The target is L-dopachrome isomerase from Sedentaria: MPQFIINTNVPKAEIPPNMMAEVSELVSKLVGKPETYVATHVLPDQLMTFGGTTGRCALCTLYCIGKIGQEENKRYTAALMEKINRELKIDVDRMYIYYVDQERANVGWNGTTFA

The starting antibody Fv, numbered sequentially along each chain: VH: QVQLQQSGPELVRPGVSVKISCKGSGYTFPNNEWHWVKQSHAKSLEWIGVFREHSNKTNYNQKFKGRATMTVDKSSSTAYMELARLTSEDSAIYYCARYEYDEYTDRLFVYWGQGTSVTVSS VL: DIVLTQSPASLAVSLGQRATISCRASESEDDYIELSINWFQQKPGQPPKLLISATDKLESGVPARFIGSGSGTDFSLNIHPVEEDDTAMYFCQQYDFFPGTFGGGTKLEIK

Co-folded model of the target and the binder:
């Protein structure tokens, strides 16, 4: 199930109010799953470094049941980093996105799993 | 099984509005999408817009924005599409379609109404 | 808008042979979203029926002789062997880019 999590040292007050709604729609279109299943989460104000410095940075994870692969992840990385750069002013070489291909049996929702 | 029943044919004059209904039953997935599609006499299909039940969000084809209005009455399981300021170019068959996505099997199901003929004549 | 160009506009195929219908998409300035194609069959006086979703996923109750394929901007529907019941209009559709669009249609006739 699509879950996109952004950890960043950007202050909460600087997070655009519509950003997470726009990211939710983008994730839905990128992975090709209904937005009904998409969850997005930004964690601002984090104690972080990247390359040994404290300038703006992000550590992100995209979880999904399927739709994760070598070529797909390149497309996702380009789109998601462009969005984060525009919204949070974080350089694309100061972000990581980790991709997790979930097993259906390991994802619970609506009182059961997707198995 | 999913069934969609549309309202009957409309014969109207230019400049008026029509409101087409689409009553659904038998859903497997209650929170899904309603699409509206125009089929002109040249047999071409043109997407009008989508209403998403989970969020009540809509998206309209720009060609119809400001003239088409889609609504859903969830208590009666009825979708509506109202098209305003009709011209002879709006004479067509209008379909509702329900797109149901099954995440457990990664399958799409699309169910169509029987179509509503709209004739605009002077 | 993504323009879907179907070819041929009309096709006559002998019973038992192969029918191939092409759907080519215009290029988008936004390359992040991978295009996929749904295929619909429409018989006279009937609404469309979904045959193939997500380019190559055969829908429940649709015979395996319908095969969708393609990627990028070039997609196809193959029907083999063609049967008499396959006489219909065929439409491709995309909904990955807004607005959703349909191809112009291909009329398949059985000789």
């Amino acid at each position: 199930m699509p879950q996109f999590i952004i950890n960043t040292n950007v202050p909460k007050a600087e997070i655009p109010p519509n950003m997470m709604a726009e990211v939710s729609e983008l994730v839905s279109k990128l992975v090709g799953k209904p937005e009904t299943y998409v969850a997005t989460h930004v964690l601002p104000d984090q104690l972080m470094t990247f390359g040994g410095t404290t300038g703006r940075c992000a550590l992100c994870t995209l979880y999904c049941i399927g739709k994760i692969g070598q070529e797909e992840n390149k497309r996702y990385t380009a789109a998601l980093m462009e969005k984060i750069n525009r919204e949070l002013k974080i350089d694309v070489d100061r972000m990581y996105i980790y991709y997790v291909d979930q097993e259906r049996a390991n994802v619970g929702w609506n009182g059961t799993t997707f198995a | 099984q999913v069934q969609l029943q549309q309202s009957g044919p409309e014969l109207v004059r230019p400049g008026v509005s029509v409101k087409i209904s689409c009553k659904g039953s038998g859903y497997t997935f209650p929170n899904n999408e309603w699409h509206w599609v125009k089929q002109s006499h040249a047999k071409s299909l043109e997407w009008i817009g989508v209403f998403r039940e989970h969020s009540n969000k809509t998206n309209y084809n720009q060609k119809f924005k400001g003239r088409a209005t889609m609504t859903v009455d969830k208590s009666s399981s009825t979708a509506y599409m109202e098209l305003a300021r009709l011209t002879s170019e709006d004479s067509a068959i209008y379909y509702c379609a329900r797109y149901e996505y099954d995440e457990y099997t990664d399958r799409l199901f699309v169910y169509w109404g029987q179509g509503t003929s709209v004739t605009v004549s002077s | 808008d993504i323009v879907l160009t179907q070819s041929p506009a009309s096709l006559a195929v002998s019973l038992g042979q192969r029918a191939t219908i092409s759907c080519r998409a215009s290029e988008s300035e936004d390359d992040y979203i991978e295009l996929s194609i749904n295929w619909f069959q429409q018989k006279p006086g009937q609404p469309p029926k979904l045959l193939i979703s997500a380019t190559d996923k055969l829908e429940s109750g649709v015979p395996a002789r319908f095969i969708g394929s393609g990627s990028g901007t070039d997609f196809s529907l193959n029907i083999h062997p063609v049967e008499e019941d396959d006489t219909a209009m065929y439409f491709c559709q995309q909904y990955d880019f807004f607005p959703g669009t349909f191809g112009g249609g291909t009329k398949l006739e059985i000789k």

All structures and binding effects described here are computed predictions, not laboratory measurements.

Is binding diminished in the VH Tyr101Trp/Asp106Glu mutant? VH Tyr101 rests against target Pro34 and Tyr37, while VH Asp106 only grazes target Lys33, Lys67 and Arg104.

Prediction: No, it is enhanced, and this mutant becomes the baseline. The tryptophan keeps the tyrosine's partners. VH Glu106 forms salt bridges with target Lys33 and Arg104, and VH Glu103 gains one to that arginine. Glutamate's extra methylene probably brings its charge within reach, though either mutation could contribute.

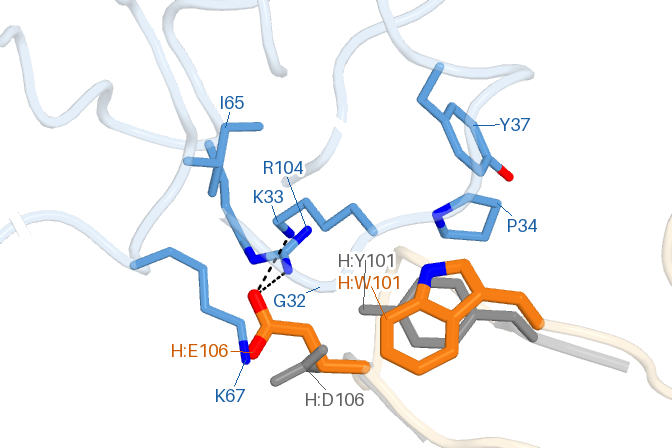
VH Tyr101Trp/Asp106Glu, with old side chains gray, new ones orange, and target residues including Lys33, Pro34, Tyr37 and Arg104 blue. Each close-up shows one of several predicted models, with close polar atoms joined by dashes; the description keeps to bonds found in a majority of the models.

VH Glu103 lies against target Met1, Lys33, Tyr37 and Phe114 and pairs with the charges of Lys33 and Arg104. VL Tyr32 covers target Ala78, Ala79 and Glu82. Say we introduce VH Glu103Asp/VL Tyr32Phe: gain, loss, or no real change in binding?

Prediction: A large loss. No reliable pose emerges, so there are no new contacts to interpret. Shortening the acid, removing the tyrosine's hydroxyl, or both may be responsible.

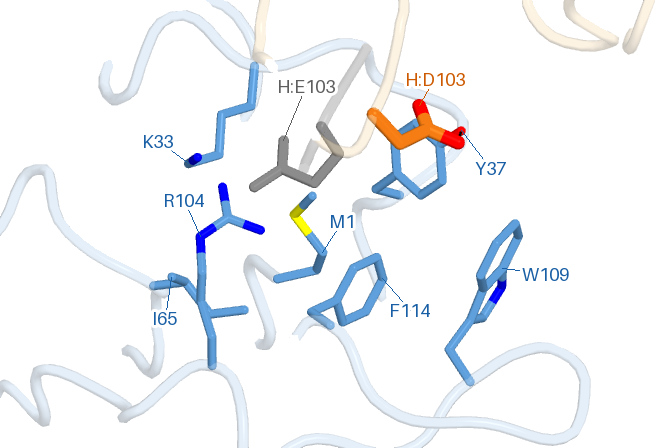
VH Glu103Asp among target Met1, Lys33, Tyr37, Arg104 and Phe114.

VH Phe109, in CDR-H3, makes no lasting target contact. Would you classify VH Phe109Tyr as affinity-enhancing, affinity-reducing or neutral?

Prediction: Neutral, so the baseline stays. VH Asn31 now meets target Tyr37's neighbor Thr36, but the added hydroxyl finds no steady partner on the target.

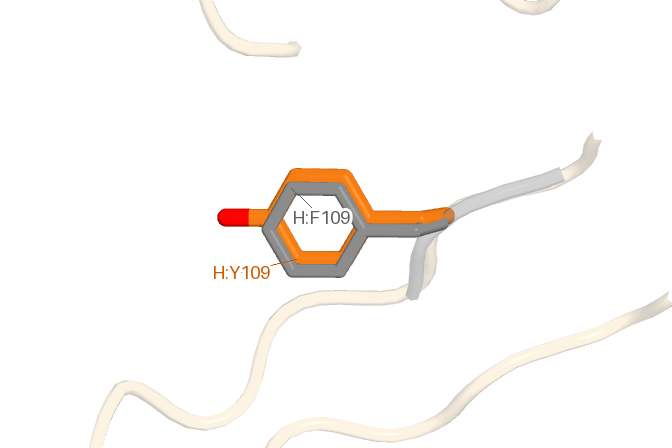
VH Phe109Tyr, with no target residue near enough to draw.

Might VH Tyr104Ala/Glu106Asp be expected to bind more poorly? VH Tyr104 leans on target Phe114 and hydrogen-bonds to the Thr113 backbone, while VH Glu106 bridges target Lys33 and Arg104.

Prediction: Yes, poorer binding is expected. The alanine trades the tyrosine's contacts for a backbone hydrogen bond to target Arg104. The aspartate bridges only target Lys33, and VH Glu103 also loses its salt bridge to the arginine. Both lost ring surface and shorter reach plausibly matter.

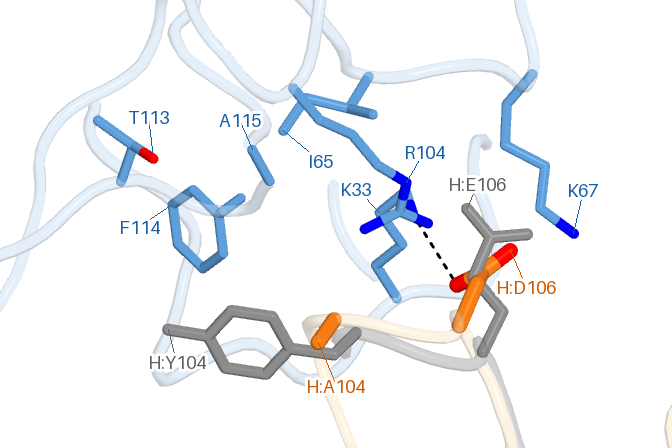
VH Tyr104Ala/Glu106Asp beside target Lys33, Arg104, Thr113 and Phe114.

Is VH Glu103Asp/VL Asp96Glu a weaker or stronger partner for the target? VH Glu103 is the closely surrounded acid pairing with target Lys33 and Arg104, whereas VL Asp96, in CDR-L3, just brushes target Lys29.

Prediction: Much weaker, it appears, and again the pose is uncertain. VH Glu103Asp is common to both mutants that behave this way, suggesting that the site needs glutamate's full length, although neither isolates it.

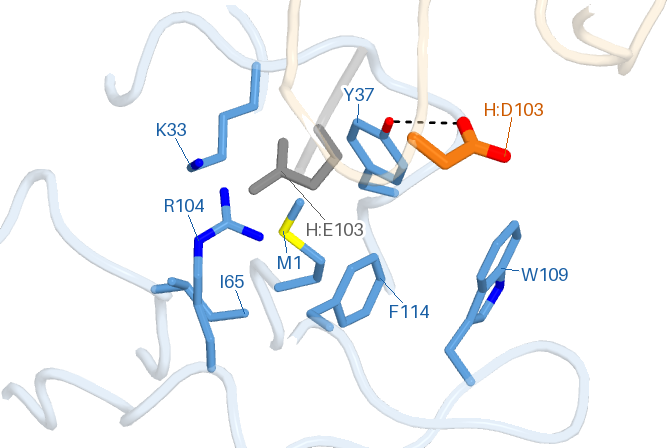
VH Glu103Asp with target Met1, Lys33, Tyr37, Arg104 and Phe114 around it.

VL Glu59, in CDR-L2, has no consistent contact with the target. Does VL Glu59Gln improve complementarity at the interface?

Prediction: No, binding is essentially unchanged, and the mutation is not kept. Glutamine does not engage the target either, so this charge seems unimportant. A salt bridge between VH Lys57 and target Glu25 disappears at no evident cost.

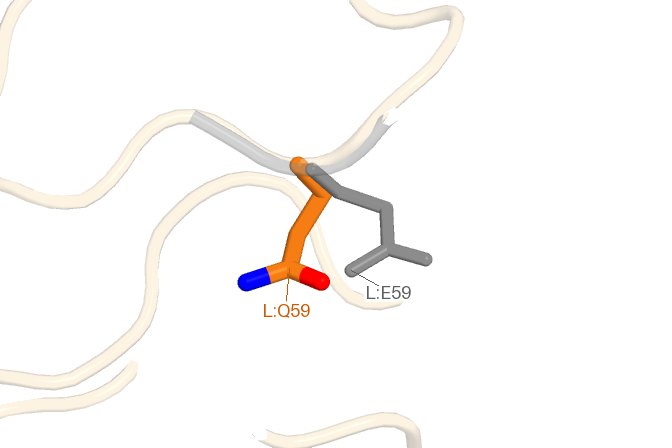
VL Glu59Gln, with no target residue in drawing range.

Is binding diminished in the mutant combining VH Asn31Asp/Glu33Gln/Phe109Tyr with VL Leu35Ile? None of the original residues, spread over CDR-H1, CDR-H3 and CDR-L1, touches the target steadily.

Prediction: No, it is enhanced, and all four mutations enter the baseline. VH Asp31 settles against target Pro34 and Thr36, hydrogen-bonding to the latter, and VH Pro30 reaches target Trp109. VH Trp101 and Glu103 lose their packing against target Tyr37 and Lys33, respectively. The aspartate, a good hydrogen-bond acceptor, is the only new residue in steady contact, making it a likely but unproven contributor.

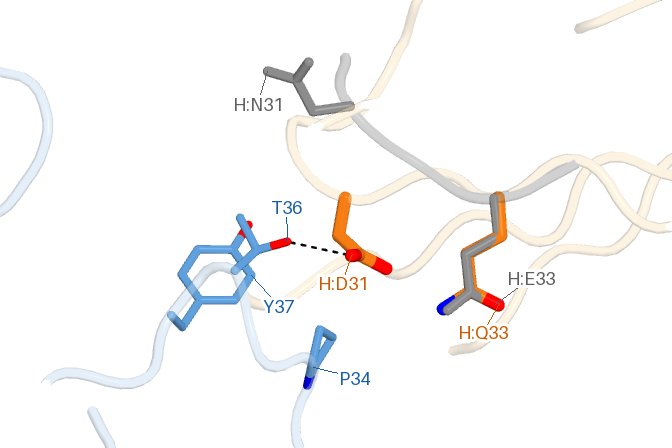
VH Asn31Asp/Glu33Gln near target Pro34, Thr36 and Tyr37, with the old binder overlaid on the new pose.

VH Asp31 and His54 touch target Thr36, VH Glu106 bridges target Lys33 and Arg104, and VL Tyr32 covers target Ala78 and Ala79. Say we combine VH Asp31Gly/His54Leu/Glu106Asp with VL Tyr32Ser: gain, loss, or no real change?

Prediction: A large loss. The leucine and aspartate keep their predecessors' contacts. Glycine and serine make backbone hydrogen bonds but give up the packing, and VH Glu103 loses its salt bridge to target Arg104 while gaining contacts with target Met1 and Lys33. Reduced side-chain surface may explain much of the drop.

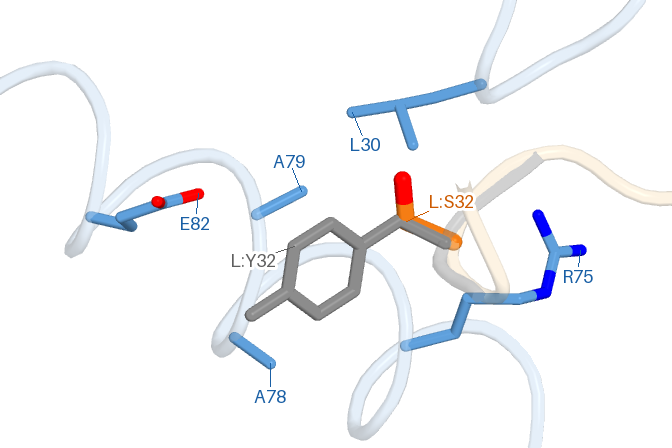
VL Tyr32Ser facing target Arg75, Ala78, Ala79 and Glu82.

Is VL Tyr32Thr/Asp96Ser affinity-enhancing, affinity-reducing or neutral? The CDR-L1 tyrosine lies on the target helix at Ala78 and Ala79, and the aspartate scarcely reaches target Lys29.

Prediction: Affinity-reducing. Threonine retains a backbone hydrogen bond to target Arg75 and contact with Ala79 but lets go of Ala78, while serine remains marginal. A small branched side chain probably covers this helix less well than a ring.

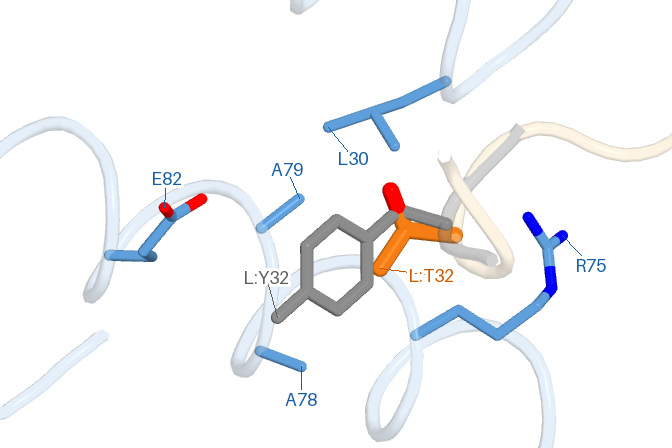
VL Tyr32Thr beside target Arg75, Ala78 and Ala79.

VH Pro30 sits against target Trp109. Might VH Pro30Ala be expected to bind more poorly?

Prediction: No, binding should be similar, and the baseline keeps proline. Alanine touches the same tryptophan, and VH Trp101 regains target Tyr37. Either small nonpolar residue seems sufficient.

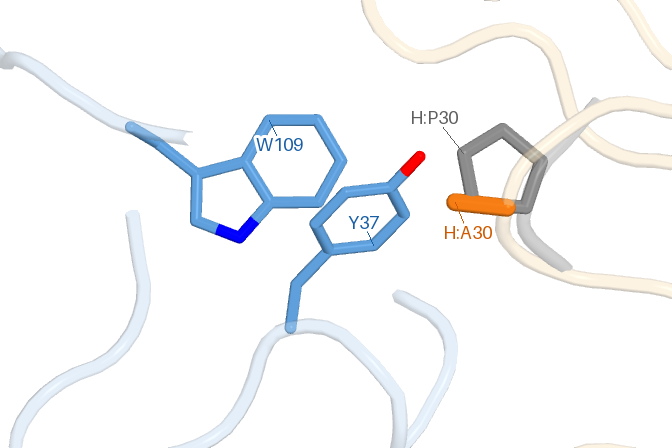
VH Pro30Ala near target Tyr37 and Trp109.

Is VL Tyr32Gln a weaker or stronger partner? Here the only change is to the residue that covers target Ala78 and Ala79 and hydrogen-bonds through its backbone to target Arg75.

Prediction: Weaker, it appears. Glutamine keeps all those partners, so the contacts alone do not explain the result. A flexible polar side chain may fit the alanine methyl groups less well than a flat ring.

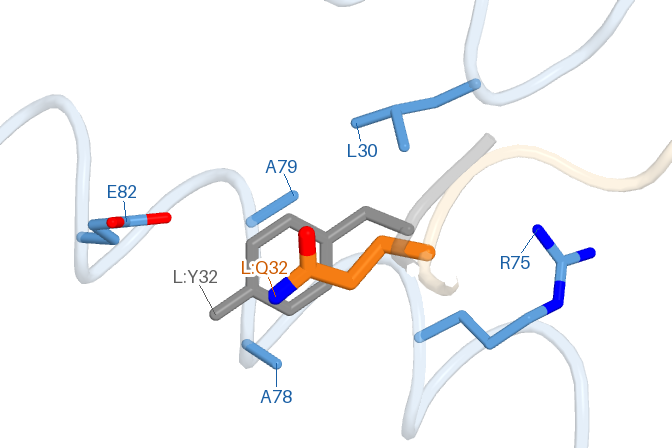
VL Tyr32Gln against target Arg75, Ala78 and Ala79.

Does VH Pro30Arg with VL Tyr32Ser/Ile33Leu/Phe98Ile improve complementarity? The proline touches target Trp109, the tyrosine target Ala78 and Ala79, and the isoleucine target Lys29; the phenylalanine has no steady contact.

Prediction: No, binding worsens greatly. Arginine still meets target Trp109, leucine adds target Leu30, and VL Ile98 stays unengaged. Serine keeps target Ala79 but loses Ala78 and the hydrogen bond to Arg75. Removing the tyrosine is again a plausible cause, though the other mutations may share the blame.

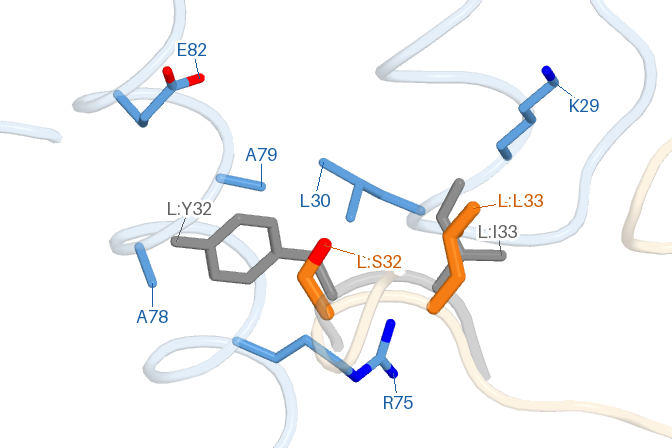
VL Tyr32Ser/Ile33Leu near target Lys29, Leu30, Arg75, Ala78 and Ala79.

Is binding diminished by VH Trp101Phe/Tyr104Ala/Glu106Gln with VL Glu34Lys? The tryptophan contacts target Pro34, and the tyrosine target Thr113 and Phe114. VH Glu106 pairs with target Lys33 and Arg104, and VL Glu34 with target Arg75.

Prediction: Yes, diminished. Phenylalanine adds target Lys33 and Tyr37, and alanine still touches target Phe114. However, glutamine only hydrogen-bonds to target Lys33, the new lysine sits against like-charged target Arg75, and VH Glu103 releases target Arg104. Lost charge pairing probably outweighs the added packing.

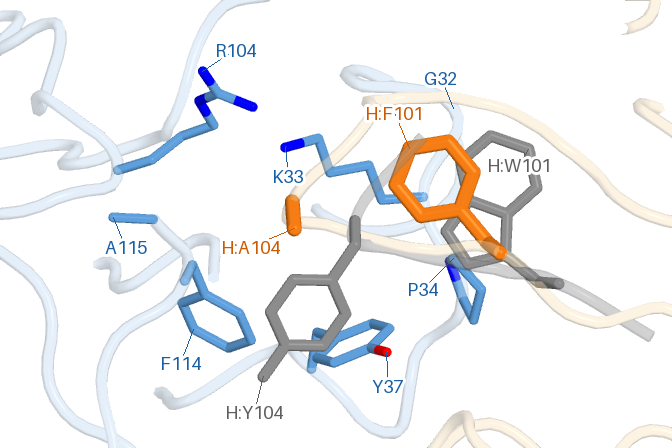
VH Trp101Phe/Tyr104Ala among target Lys33, Pro34, Tyr37, Arg104 and Phe114.

VH Asn32, in CDR-H1, has no stable target contact, and VL Asp31, in CDR-L1, only skims target Arg75. Say we introduce VH Asn32Val/VL Asp31Pro: gain, loss, or no real change?

Prediction: Gain, and both mutations join the baseline. Neither new residue steadily touches the target, so contacts offer no explanation. Valine and proline restrict backbone motion and might steady their loops.

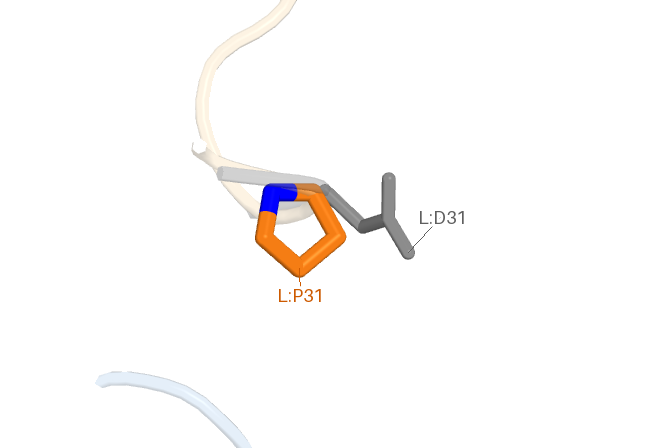
VL Asp31Pro, with no target residue close enough to show.

VL Pro99, in CDR-L3, makes no persistent contact with the target. Would you class VL Pro99Thr as affinity-enhancing, affinity-reducing or neutral?

Prediction: Strongly affinity-enhancing, and it is carried forward. Threonine itself stays unengaged, yet salt bridges appear from VH Arg52, VH Glu106 and VL Asp96 to target Glu35, Lys67 and Lys29, respectively. Contacts from VH Lys57, VL Tyr32 and VL Ile33 to target Glu25, Glu82 and Leu30 lapse. Removing proline's constraint may let the loop relax and the antibody seat differently.

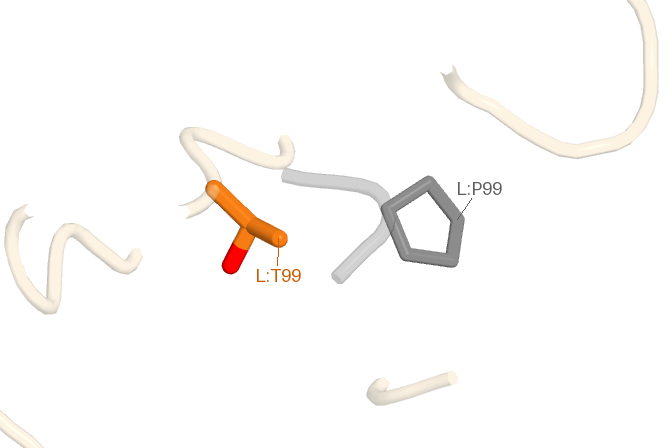
VL Pro99Thr, with the old binder overlaid on the new pose and no target residue near enough to draw.

The best design carries VH Asn31Asp/Asn32Val/Glu33Gln/Tyr101Trp/Asp106Glu/Phe109Tyr and VL Asp31Pro/Leu35Ile/Pro99Thr. It has a confidently modelled interface and is predicted to bind far better than the starting antibody: VH: QVQLQQSGPELVRPGVSVKISCKGSGYTFPDVQWHWVKQSHAKSLEWIGVFREHSNKTNYNQKFKGRATMTVDKSSSTAYMELARLTSEDSAIYYCARYEWDEYTERLYVYWGQGTSVTVSS VL: DIVLTQSPASLAVSLGQRATISCRASESEDPYIEISINWFQQKPGQPPKLLISATDKLESGVPARFIGSGSGTDFSLNIHPVEEDDTAMYFCQQYDFFTGTFGGGTKLEIK

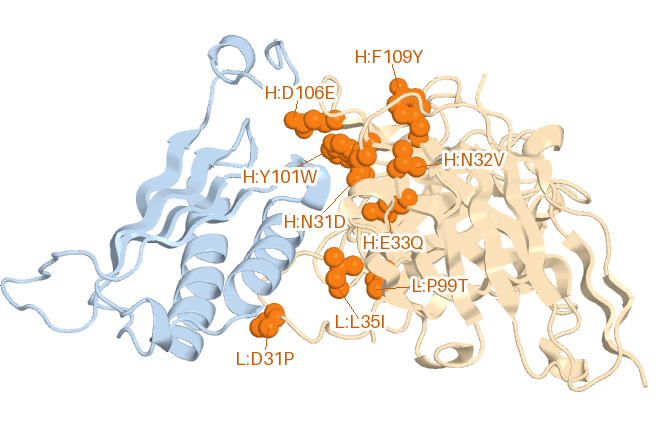
The whole final complex, with the target pale blue, the binder pale orange and the mutated side chains as orange spheres.

The predictions favor a binder that meets this target's basic residues with acids long enough to reach them. VH Glu103 and Glu106 share target Lys33 and Arg104, and the latter glutamate also reaches target Lys67. VL Glu34 and Asp96 pair with target Arg75 and Lys29, while VH Arg52 supplies the opposite charge for target Glu25 and Glu35.

Around these charges, the favored design places aromatic rings: VL Tyr32 over target Ala78 and Ala79, VH Trp101 on target Pro34 and Tyr37, VH Tyr104 on target Phe114, and VL Phe97 and Phe98 along the target stretch from Glu25 to Glu35. VH Asp31 offers a hydrogen-bond partner to target Thr36, and proline or alanine suffices at VH position 30. Loop residues outside the contact surface count too, most clearly threonine in place of proline at VL position 99.

The predictions argue against replacing VL Tyr32 with a small or flexible polar residue. On the evidence of combined mutations, they also discourage shortening VH Glu103, shortening or neutralizing VH Glu106, trimming VH Tyr104 to alanine, and reversing the charge of VL Glu34.